Researcher: The target is a SpoVG family protein from the Microgenomates group: MEMRDVKIKVFIKDKGNLIANANVSINTVLFSFVTIKGFQIWKSDRFNERLQEQVNITPPTKQTYGRYTPQVFFEDKNKWFELEQMVYDAFNTERQKGNSKPATEEVNIDDIPDNL

The starting binder is a nanobody: QVQLVESGGGVVQTGDSLMLSCTVSGHISLTYYIGWFRQTPRKQREFVAAIHPVIDVTIYGNSVKGRFTVSRDNAKNMVYLRMNSLKPEDTAVYFCAVLRRRGPGPPSESNADYWGQGTQVTVSS

Co-folded model of the target and the binder:
Amino acid sequence: MEMRDVKIKVFIKDKGNLIANANVSINTVLFSFVTIKGFQIWKSDRFNERLQEQVNITPPTKQTYGRYTPQVFFEDKNKWFELEQMVYDAFNTERQKGNSKPATEEVNIDDIPDNL
Amino acid sequence: QVQLVESGGGVVQTGDSLMLSCTVSGHISLTYYIGWFRQTPRKQREFVAAIHPVIDVTIYGNSVKGRFTVSRDNAKNMVYLRMNSLKPEDTAVYFCAVLRRRGPGPPSESNADYWGQGTQVTVSS
């Protein structure tokens, strides 16, 4: 089976319940790399048994008039759980560095205009 | 069926470098890592290093961090362990393994679901 690269870039947040953002780039057969921006890692009151931590990972949302609307849907739940784990693993690696290095200055996905 | 075949072991001197290879065959879920454990007689297998097959994530055991590098070549279905600045304490049987990462801590041998047969590395004084 052909293994294809996936790239995950994580942006640690300093404060609040949103503890990181992530951008996921998938090397697709038809379109080469396609980047989905704005995955979110949240503090949660519930323990996530898959990830073994009190966190919740969500696909990108768009805020319109105070409502958050999902922008990405995964029809195969097991494939979503594979991606969820990969996002968590990238977040965990980045979190373990971040106490000793300054965050890179990059565009925050939450700053993308949501007026369409 | 997942199969793992190690190669590259041998006898080297303190301070030398050595590269181990693992050929990986079969289908592996993307929740798995491919990596290396090592074992000395009468001890549990110690985690050495692991790499994710499709994302740029590597994990290193504390005793090897900075000296060893894990890498992959997906076109060849291979994972490599480059061992630099070898010490007599690195003498062990090195096993390739397919493992799951559970939580933020380093993997343990209980996280591994598939094992190779091992290759001996001996570092002389």
């Amino acid at each position: 089976m052909e293994m294809r690269d996936v790239k995950i870039k994580v942006f640690i947040k300093d404060k609040g319940n949103l503890i990181a953002n992530a951008n996921v780039s998938i090397n697709t057969v038809l379109f080469s790399f396609v980047t989905i921006k704005g995955f979110q890692i949240w503090k949660s009151d519930r323990f996530n048994e898959r990830l073994q931590e009190q966190v919740n990972i969500t696909p990108p949302t768009k805020q319109t008039y105070g409502r958050y609307t999902p922008q990405v849907f995964f029809e195969d739940k097991n494939k979503w759980f594979e991606l969820e784990q990969m996002v968590y693993d990238a977040f965990n690696t980045e979190r373990q560095k971040g106490n000793s290095k300054p965050a890179t200055e990059e565009v925050n996905i939450d700053d993308i205009p949501d007026n369409l | 069926q997942v199969q793992l075949v190690e190669s590259g072991g041998g006898v080297v001197q303190t301070g030398d470098s050595l590269m181990l290879s693992c050929t990986v065959s079969g289908h592996i879920s993307l929740t798995y890592y491919i990596g290396w454990f090592r074992q000395t007689p009468r001890k549990q297998r110690e985690f050495v290093a692991a790499i994710h097959p499709v994302i740029d994530v590597t994990i290193y055991g504390n005793s090897v961090k900075g000296r060893f590098t894990v890498s992959r070549d997906n076109a060849k279905n291979m994972v490599y362990l480059r061992m630099n600045s070898l010490k007599p304490e690195d003498t062990a049987v090195y096993f390739c393994a397919v493992l799951r990462r559970r939580g933020p801590g380093p993997p343990s041998e209980s996280n591994a679901d598939y094992w190779g047969q091992g290759t001996q590395v001996t570092v002389s004084s």

How does it sit?

Modeller: All structures and outcomes here are computed, with nothing measured. Numbering runs sequentially along each chain, not by an antibody scheme. CDR1 lies against a target helix at Glu82, Met86 and Asp89. CDR2 spans Met86 and Ala90 on that helix and Val6 and Ile8 on a target strand. In CDR3, Arg102 rests against target Gln52.

Researcher: Round one changes the binder's Leu30 to Tyr, Val54 to Phe and Pro104 to Asn. Leu30 touches target Glu82 and Met86, Val54 touches target Asp5 and Val6, and Pro104 grazes the helix. Would this hurt binding?

Modeller: Yes, it's predicted to hurt. Tyr30 keeps its neighbours and Asn104 meets target Asn92, but Phe54 loses target Val6, including a backbone hydrogen bond, and Ser29 loses its bond to target Glu82. The ring at 54 may fit poorly beside the strand.

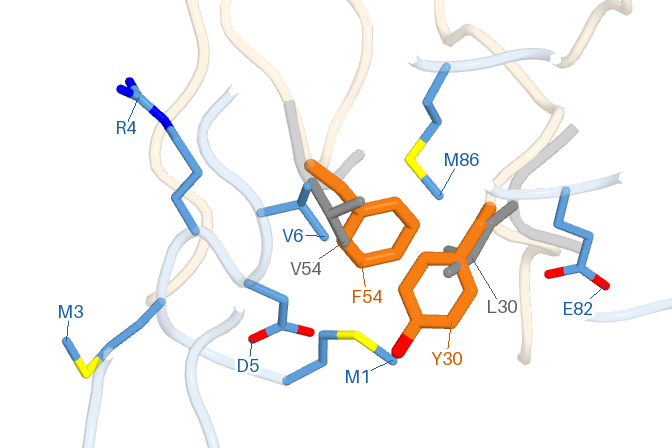
Val54 to Phe and Leu30 to Tyr near target Val6, Glu82 and Met86, with old side chains gray, new ones orange and target residues blue. Only one of the repeated predictions is pictured each time, with dashes for its possible hydrogen bonds; a bond that most other predictions lack is treated as absent in the text.

Researcher: Are Ser29 to Tyr, Tyr33 to Asn and Pro104 to Gln a gain or a loss? Ser29 and Tyr33 hydrogen-bond to target Glu82 and Asp89 respectively.

Modeller: A large predicted loss, with no reliable placement of the binder. Asn33 may be too short to replace the ring against target Asp89.

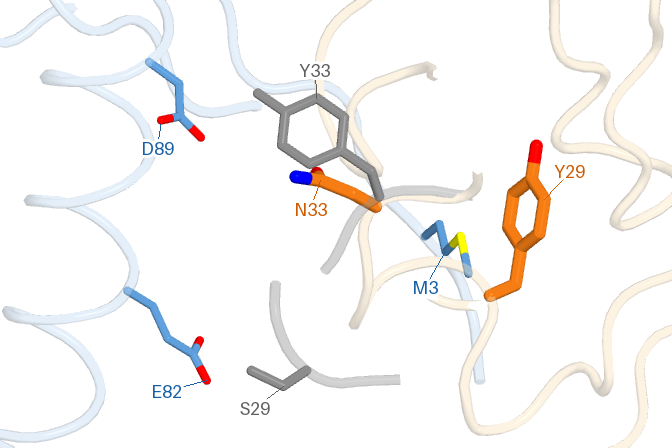
Tyr33 to Asn and Ser29 to Tyr, overlaid on the earlier pose, near target Glu82 and Asp89.

Researcher: Might Leu30 to Phe, Val54 to Pro and Pro104 to Asn, at round one's sites, bind more poorly?

Modeller: Yes, much poorer binding is expected, and the docking becomes uncertain. Proline has no backbone NH and restricts the loop, which could disturb its pairing with target Val6.

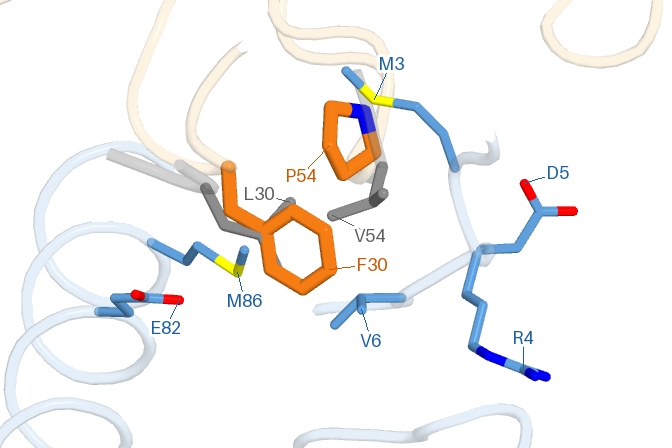
Val54 to Pro and Leu30 to Phe near target Val6, Glu82 and Met86.

Researcher: Explain what His52 to Val and Pro53 to Phe do. His52 leans on target Met86, while Pro53 has no steady contact.

Modeller: They severely impair predicted binding, leaving no dependable pose. Together they may reshape CDR2.

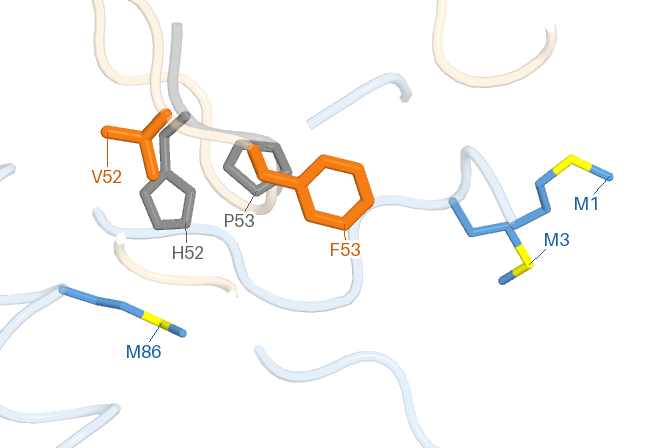
His52 to Val and Pro53 to Phe near target Met3 and Met86.

Researcher: Would Pro53 to Val and Ser108 to Thr hurt? Neither old residue has a steady target contact.

Modeller: No, they're predicted to help, and this becomes the running best. Val53 brushes target Met3 and Thr108 has no stable contact, while Ser29 and Leu30 loosen from target Glu82, and His52 from target Met86. These contacts don't explain the gain.

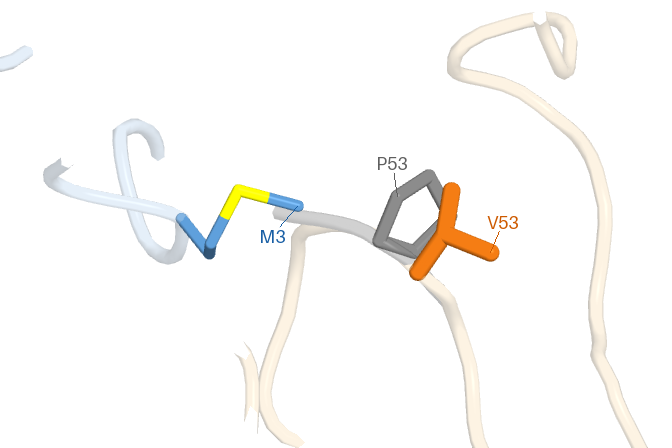
Pro53 to Val near target Met3.

Researcher: On that design, are Val54 to Phe, Val57 to Leu and Arg101 to His a gain or a loss? Val54 now touches target Val6 and Met86, Val57 touches target Ala90 and Thr93, and Arg101 skims the helix.

Modeller: A large predicted loss. His101 hydrogen-bonds to target Asn92 and Gln96, and His52 to target Asp89. But Tyr33 loses its bond to that aspartate, and Ile55 leaves target Ile8. The bulkier Phe54 and Leu57 may unseat CDR2 despite making new contacts.

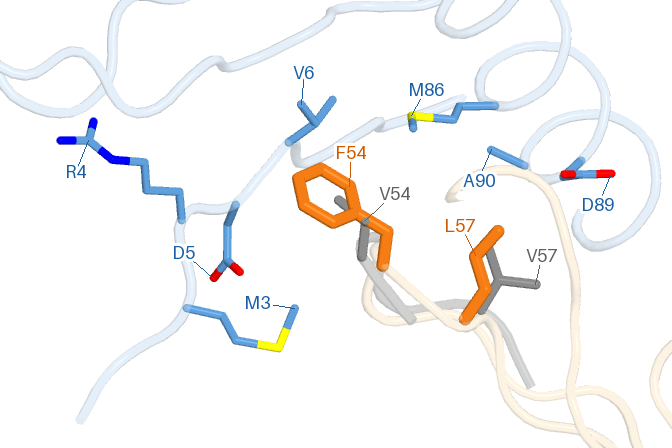
Val54 to Phe and Val57 to Leu near target Val6, Met86 and Ala90.

Researcher: Might Ile55 to Tyr with Gly103 to Ile bind more poorly? Ile55 nestles against target Val6, Ile8 and Met86, and Gly103's backbone hydrogen-bonds to target Asn92.

Modeller: Yes, far poorer binding is expected, with no settled pose. Tyrosine may overfill that hydrophobic patch, or isoleucine may crowd CDR3.

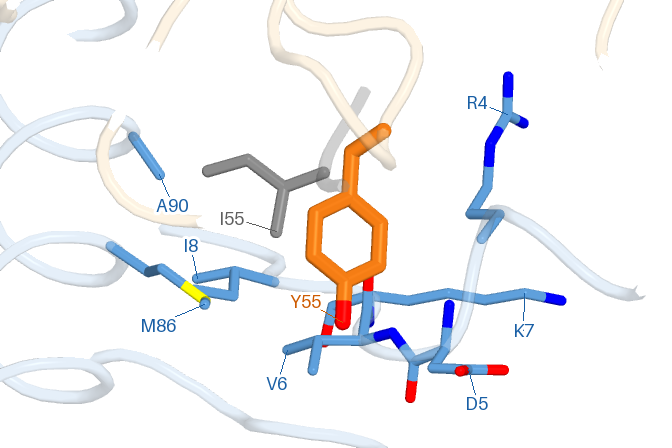
Ile55 to Tyr, overlaid on the earlier pose, near target Val6, Ile8 and Met86.

Researcher: Explain what Ile55 to Leu and Gly103 to His do at those same sites.

Modeller: They sharply weaken predicted binding, and the placement is again unreliable. Leucine is a mild change, so suspicion falls on losing glycine, which allows backbone angles that other residues resist.

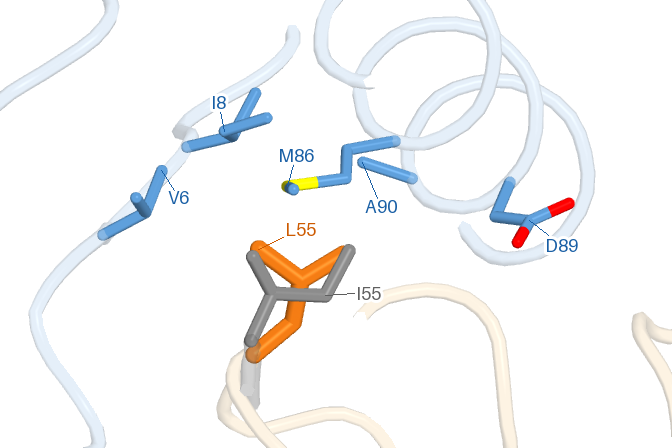
Ile55 to Leu near target Val6, Ile8 and Met86.

Researcher: Would Arg101 to Thr and Gly103 to Leu hurt? These replace the light helix contact and the residue bonded to target Asn92.

Modeller: Yes, they're predicted to hurt badly, with no trustworthy pose. Replacing Gly103 is the common thread, though it never changes alone.

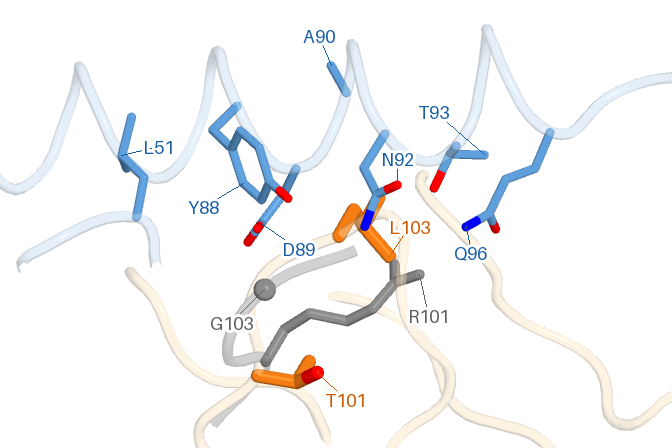
Gly103 to Leu and Arg101 to Thr, overlaid on the earlier pose, near target Leu51, Tyr88 and Asn92.

Researcher: Are Leu30 to Ile and Arg101 to Met a gain or a loss? Leu30 now only grazes target Glu82 and Met86, and Arg101 still skims the helix.

Modeller: A predicted gain, and both join the running best. Ile30 packs against those residues, while Met101 just brushes target Gln85 and Asp89. Isoleucine's earlier branch may fit more snugly, though either edit could be responsible.

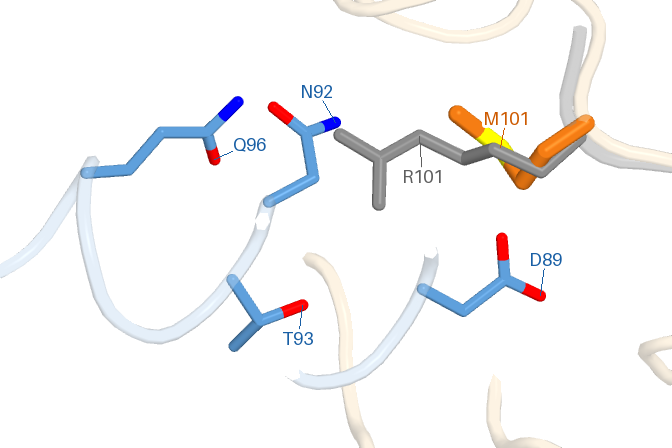
Arg101 to Met near target Asp89, Asn92 and Thr93.

Researcher: Might Ile34 to Leu, Val53 to Lys and Val57 to Tyr bind more poorly? Ile34 touches target Met1, Val53 grazes target Glu2, and Val57 sits on target Ala90 and Thr93.

Modeller: Yes, much poorer binding is expected, without a credible pose. Tyrosine may be too large where valine lies close to the helix.

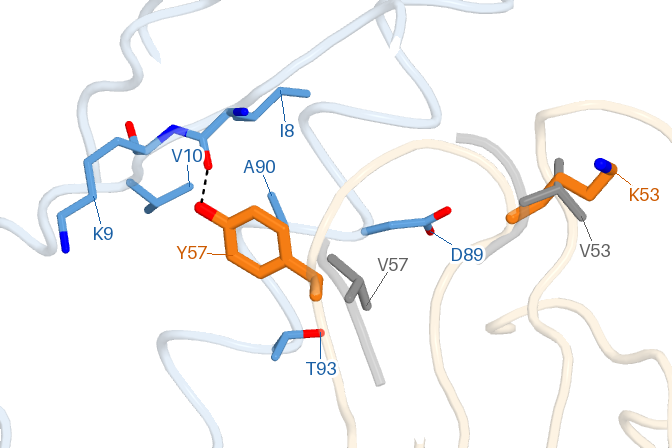
Val57 to Tyr and Val53 to Lys near target Ile8, Ala90 and Thr93.

Researcher: Explain what Tyr32 to Asn, Met101 to His and Asp113 to Glu do. Only Met101 has even a light steady contact, with target Gln85 and Asp89.

Modeller: They enhance predicted binding, and all enter the running best. His101 grazes target Gln85, and Arg102 now packs against that glutamine and hydrogen-bonds to it. Asn32 and Glu113 make no steady contact, so the benefit may come indirectly, through loop shape. His101 also appears in round six's loss, so its companions evidently matter.

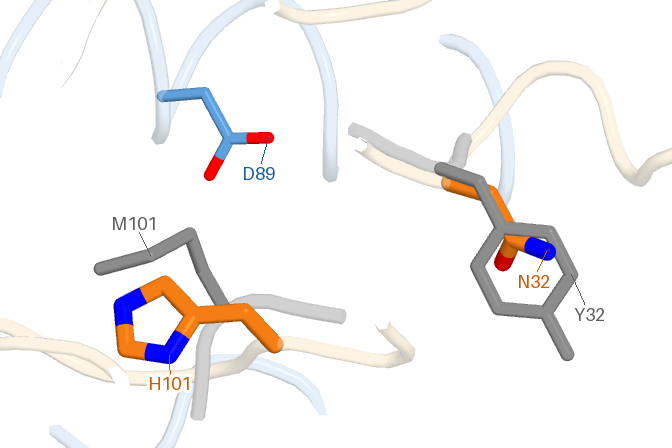
Met101 to His and Tyr32 to Asn, shown with target Asp89.

Researcher: Would Ile55 to Pro, His101 to Tyr and Pro104 to Asn hurt? Ile55 fills its patch, His101 grazes target Gln85, and Pro104's backbone now bonds to target Asn92.

Modeller: Yes, they're predicted to hurt greatly, and no firm pose emerges. Proline probably can't cover the patch as isoleucine does.

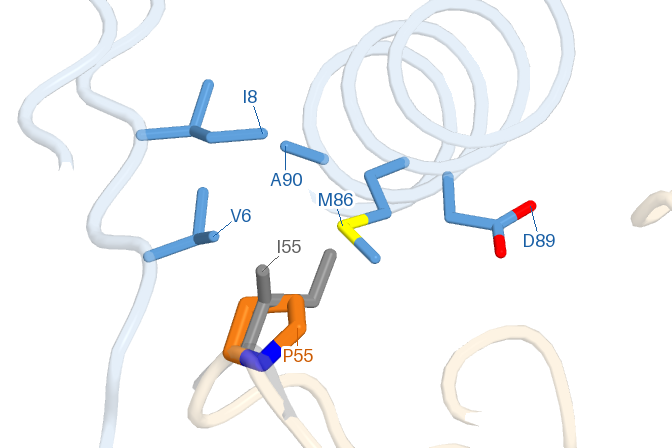
Ile55 to Pro, overlaid on the earlier pose, near target Val6, Ile8 and Met86.

Researcher: Are Ile55 to Arg, in that patch, and Thr58 to Leu a gain or a loss? Thr58 brushes target Thr93.

Modeller: A large predicted loss, with the docking unresolved. Burying a charge among hydrophobic side chains is the likely cost.

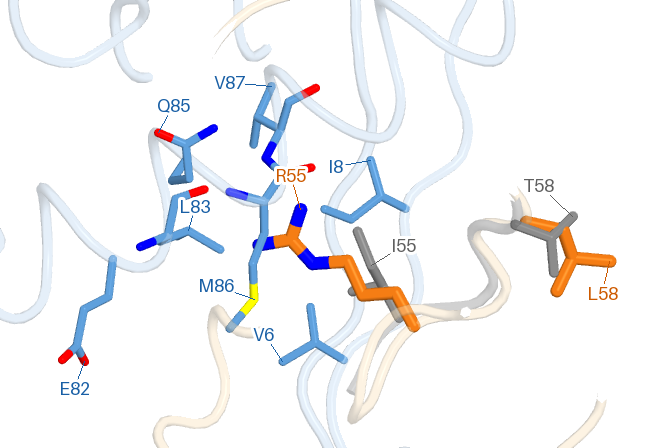
Ile55 to Arg and Thr58 to Leu, overlaid on the earlier pose, shown with target Val6, Ile8 and Met86.

Researcher: Might Val54 to Leu with Gly103 to Asp bind more poorly? Val54 touches target Val6 and Met86, and Gly103 now pairs backbone to backbone with target Leu51.

Modeller: Yes, far poorer binding is expected, with no convincing placement. Both sites may simply lack room for more atoms.

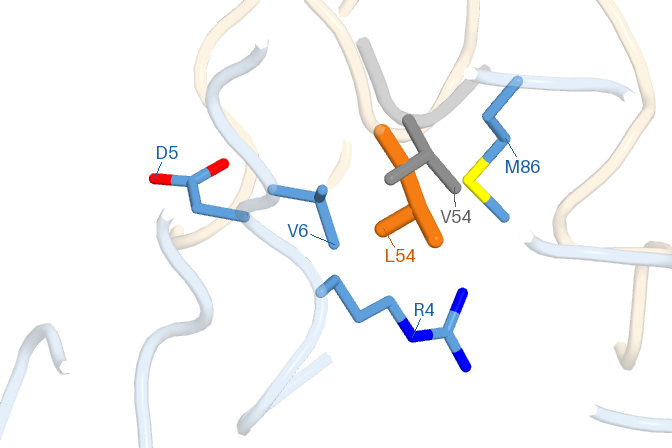
Val54 to Leu near target Val6 and Met86.

Researcher: Explain what Thr31 to His, Val54 to Asp and Arg102 to Leu do. Thr31 touches target Glu82 and Gln85, Val54 the hydrophobic patch, and Arg102 target Gln52 and Gln85.

Modeller: They greatly impair predicted binding and leave the pose uncertain. Aspartate probably suits that patch poorly, and leucine can't supply arginine's side-chain hydrogen bond.

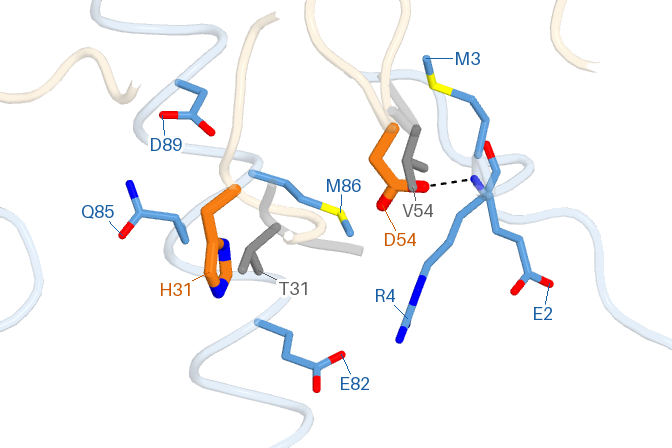
Val54 to Asp and Thr31 to His near target Glu82, Gln85 and Met86.

Researcher: Would Ile55 to Leu, Asp56 to Thr and Val57 to Asn hurt? Ile55 is in its patch, Asp56 forms a salt bridge with target Arg4, and Val57 touches target Ala90.

Modeller: Yes, they're predicted to hurt. The pose shifts, and Asn57 bonds to target Asp89's backbone. The salt bridge disappears, along with Tyr33's bond to target Asp89 and Arg102's hold on target Gln85, which may outweigh the new bonds. Leu55 keeps isoleucine's contacts, supporting the suspicion about Gly103 in round eight.

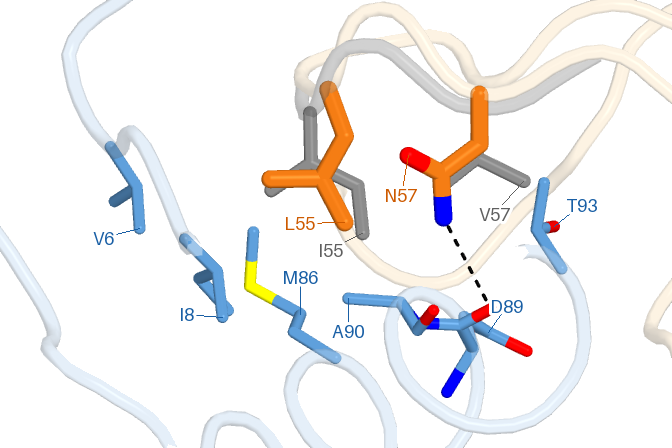
Ile55 to Leu and Val57 to Asn near target Ile8, Met86 and Asp89.

Researcher: Are Thr31 to Asn and Tyr33 to Phe a gain or a loss? Thr31 touches target Glu82 and Gln85, and Tyr33 both packs against and hydrogen-bonds to target Asp89.

Modeller: Neither; predicted binding is about the same, so the running best stands. Phe33 keeps the packing without the bond, and Arg102 releases target Gln85. Asn31 bonds to target Glu82's backbone and touches target Met86, perhaps compensating.

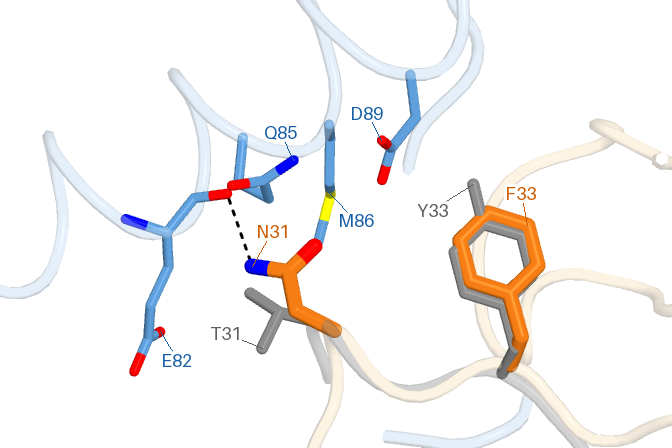
Thr31 to Asn and Tyr33 to Phe near target Glu82, Gln85 and Asp89.

Researcher: Which design is best overall?

Modeller: Round twelve's, predicted to bind far better than the start, with a confidently modelled interface. It carries Leu30 to Ile, Tyr32 to Asn, Pro53 to Val, Arg101 to His, Ser108 to Thr and Asp113 to Glu: QVQLVESGGGVVQTGDSLMLSCTVSGHISITNYIGWFRQTPRKQREFVAAIHVVIDVTIYGNSVKGRFTVSRDNAKNMVYLRMNSLKPEDTAVYFCAVLRHRGPGPPTESNAEYWGQGTQVTVSS

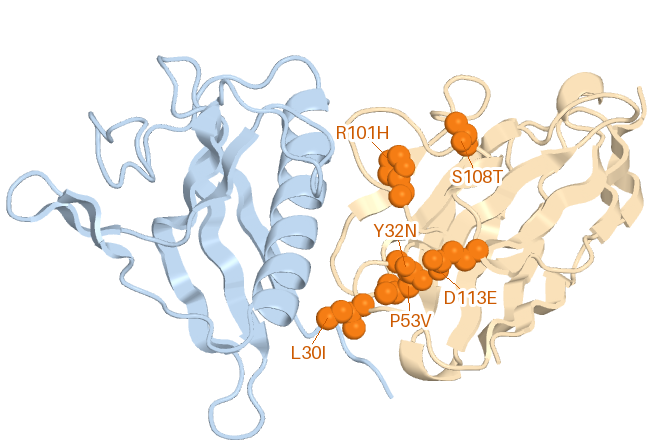
The final complex, with the target pale blue, the binder pale orange and side chains that differ from the start as orange spheres.

Researcher: What does this target want from a binder?

Modeller: The predictions favor compact hydrophobic side chains: Val54 and Ile55 on the target's Val6, Ile8 and Met86 patch, Ile30 against target Glu82 and Met86, and Val57 on target Ala90. Around them, they favor an aromatic ring at 33 against target Asp89, acidic Asp56 opposite target Arg4, and Arg102 reaching target Gln52 and Gln85. Gly103 and Pro104 provide backbone bonds to target Leu51 and Asn92.

They disfavor bulk at 54 and 57, charge or proline at 54 and 55, and replacing Gly103. Because the edits come in groups, each of these preferences is an inference.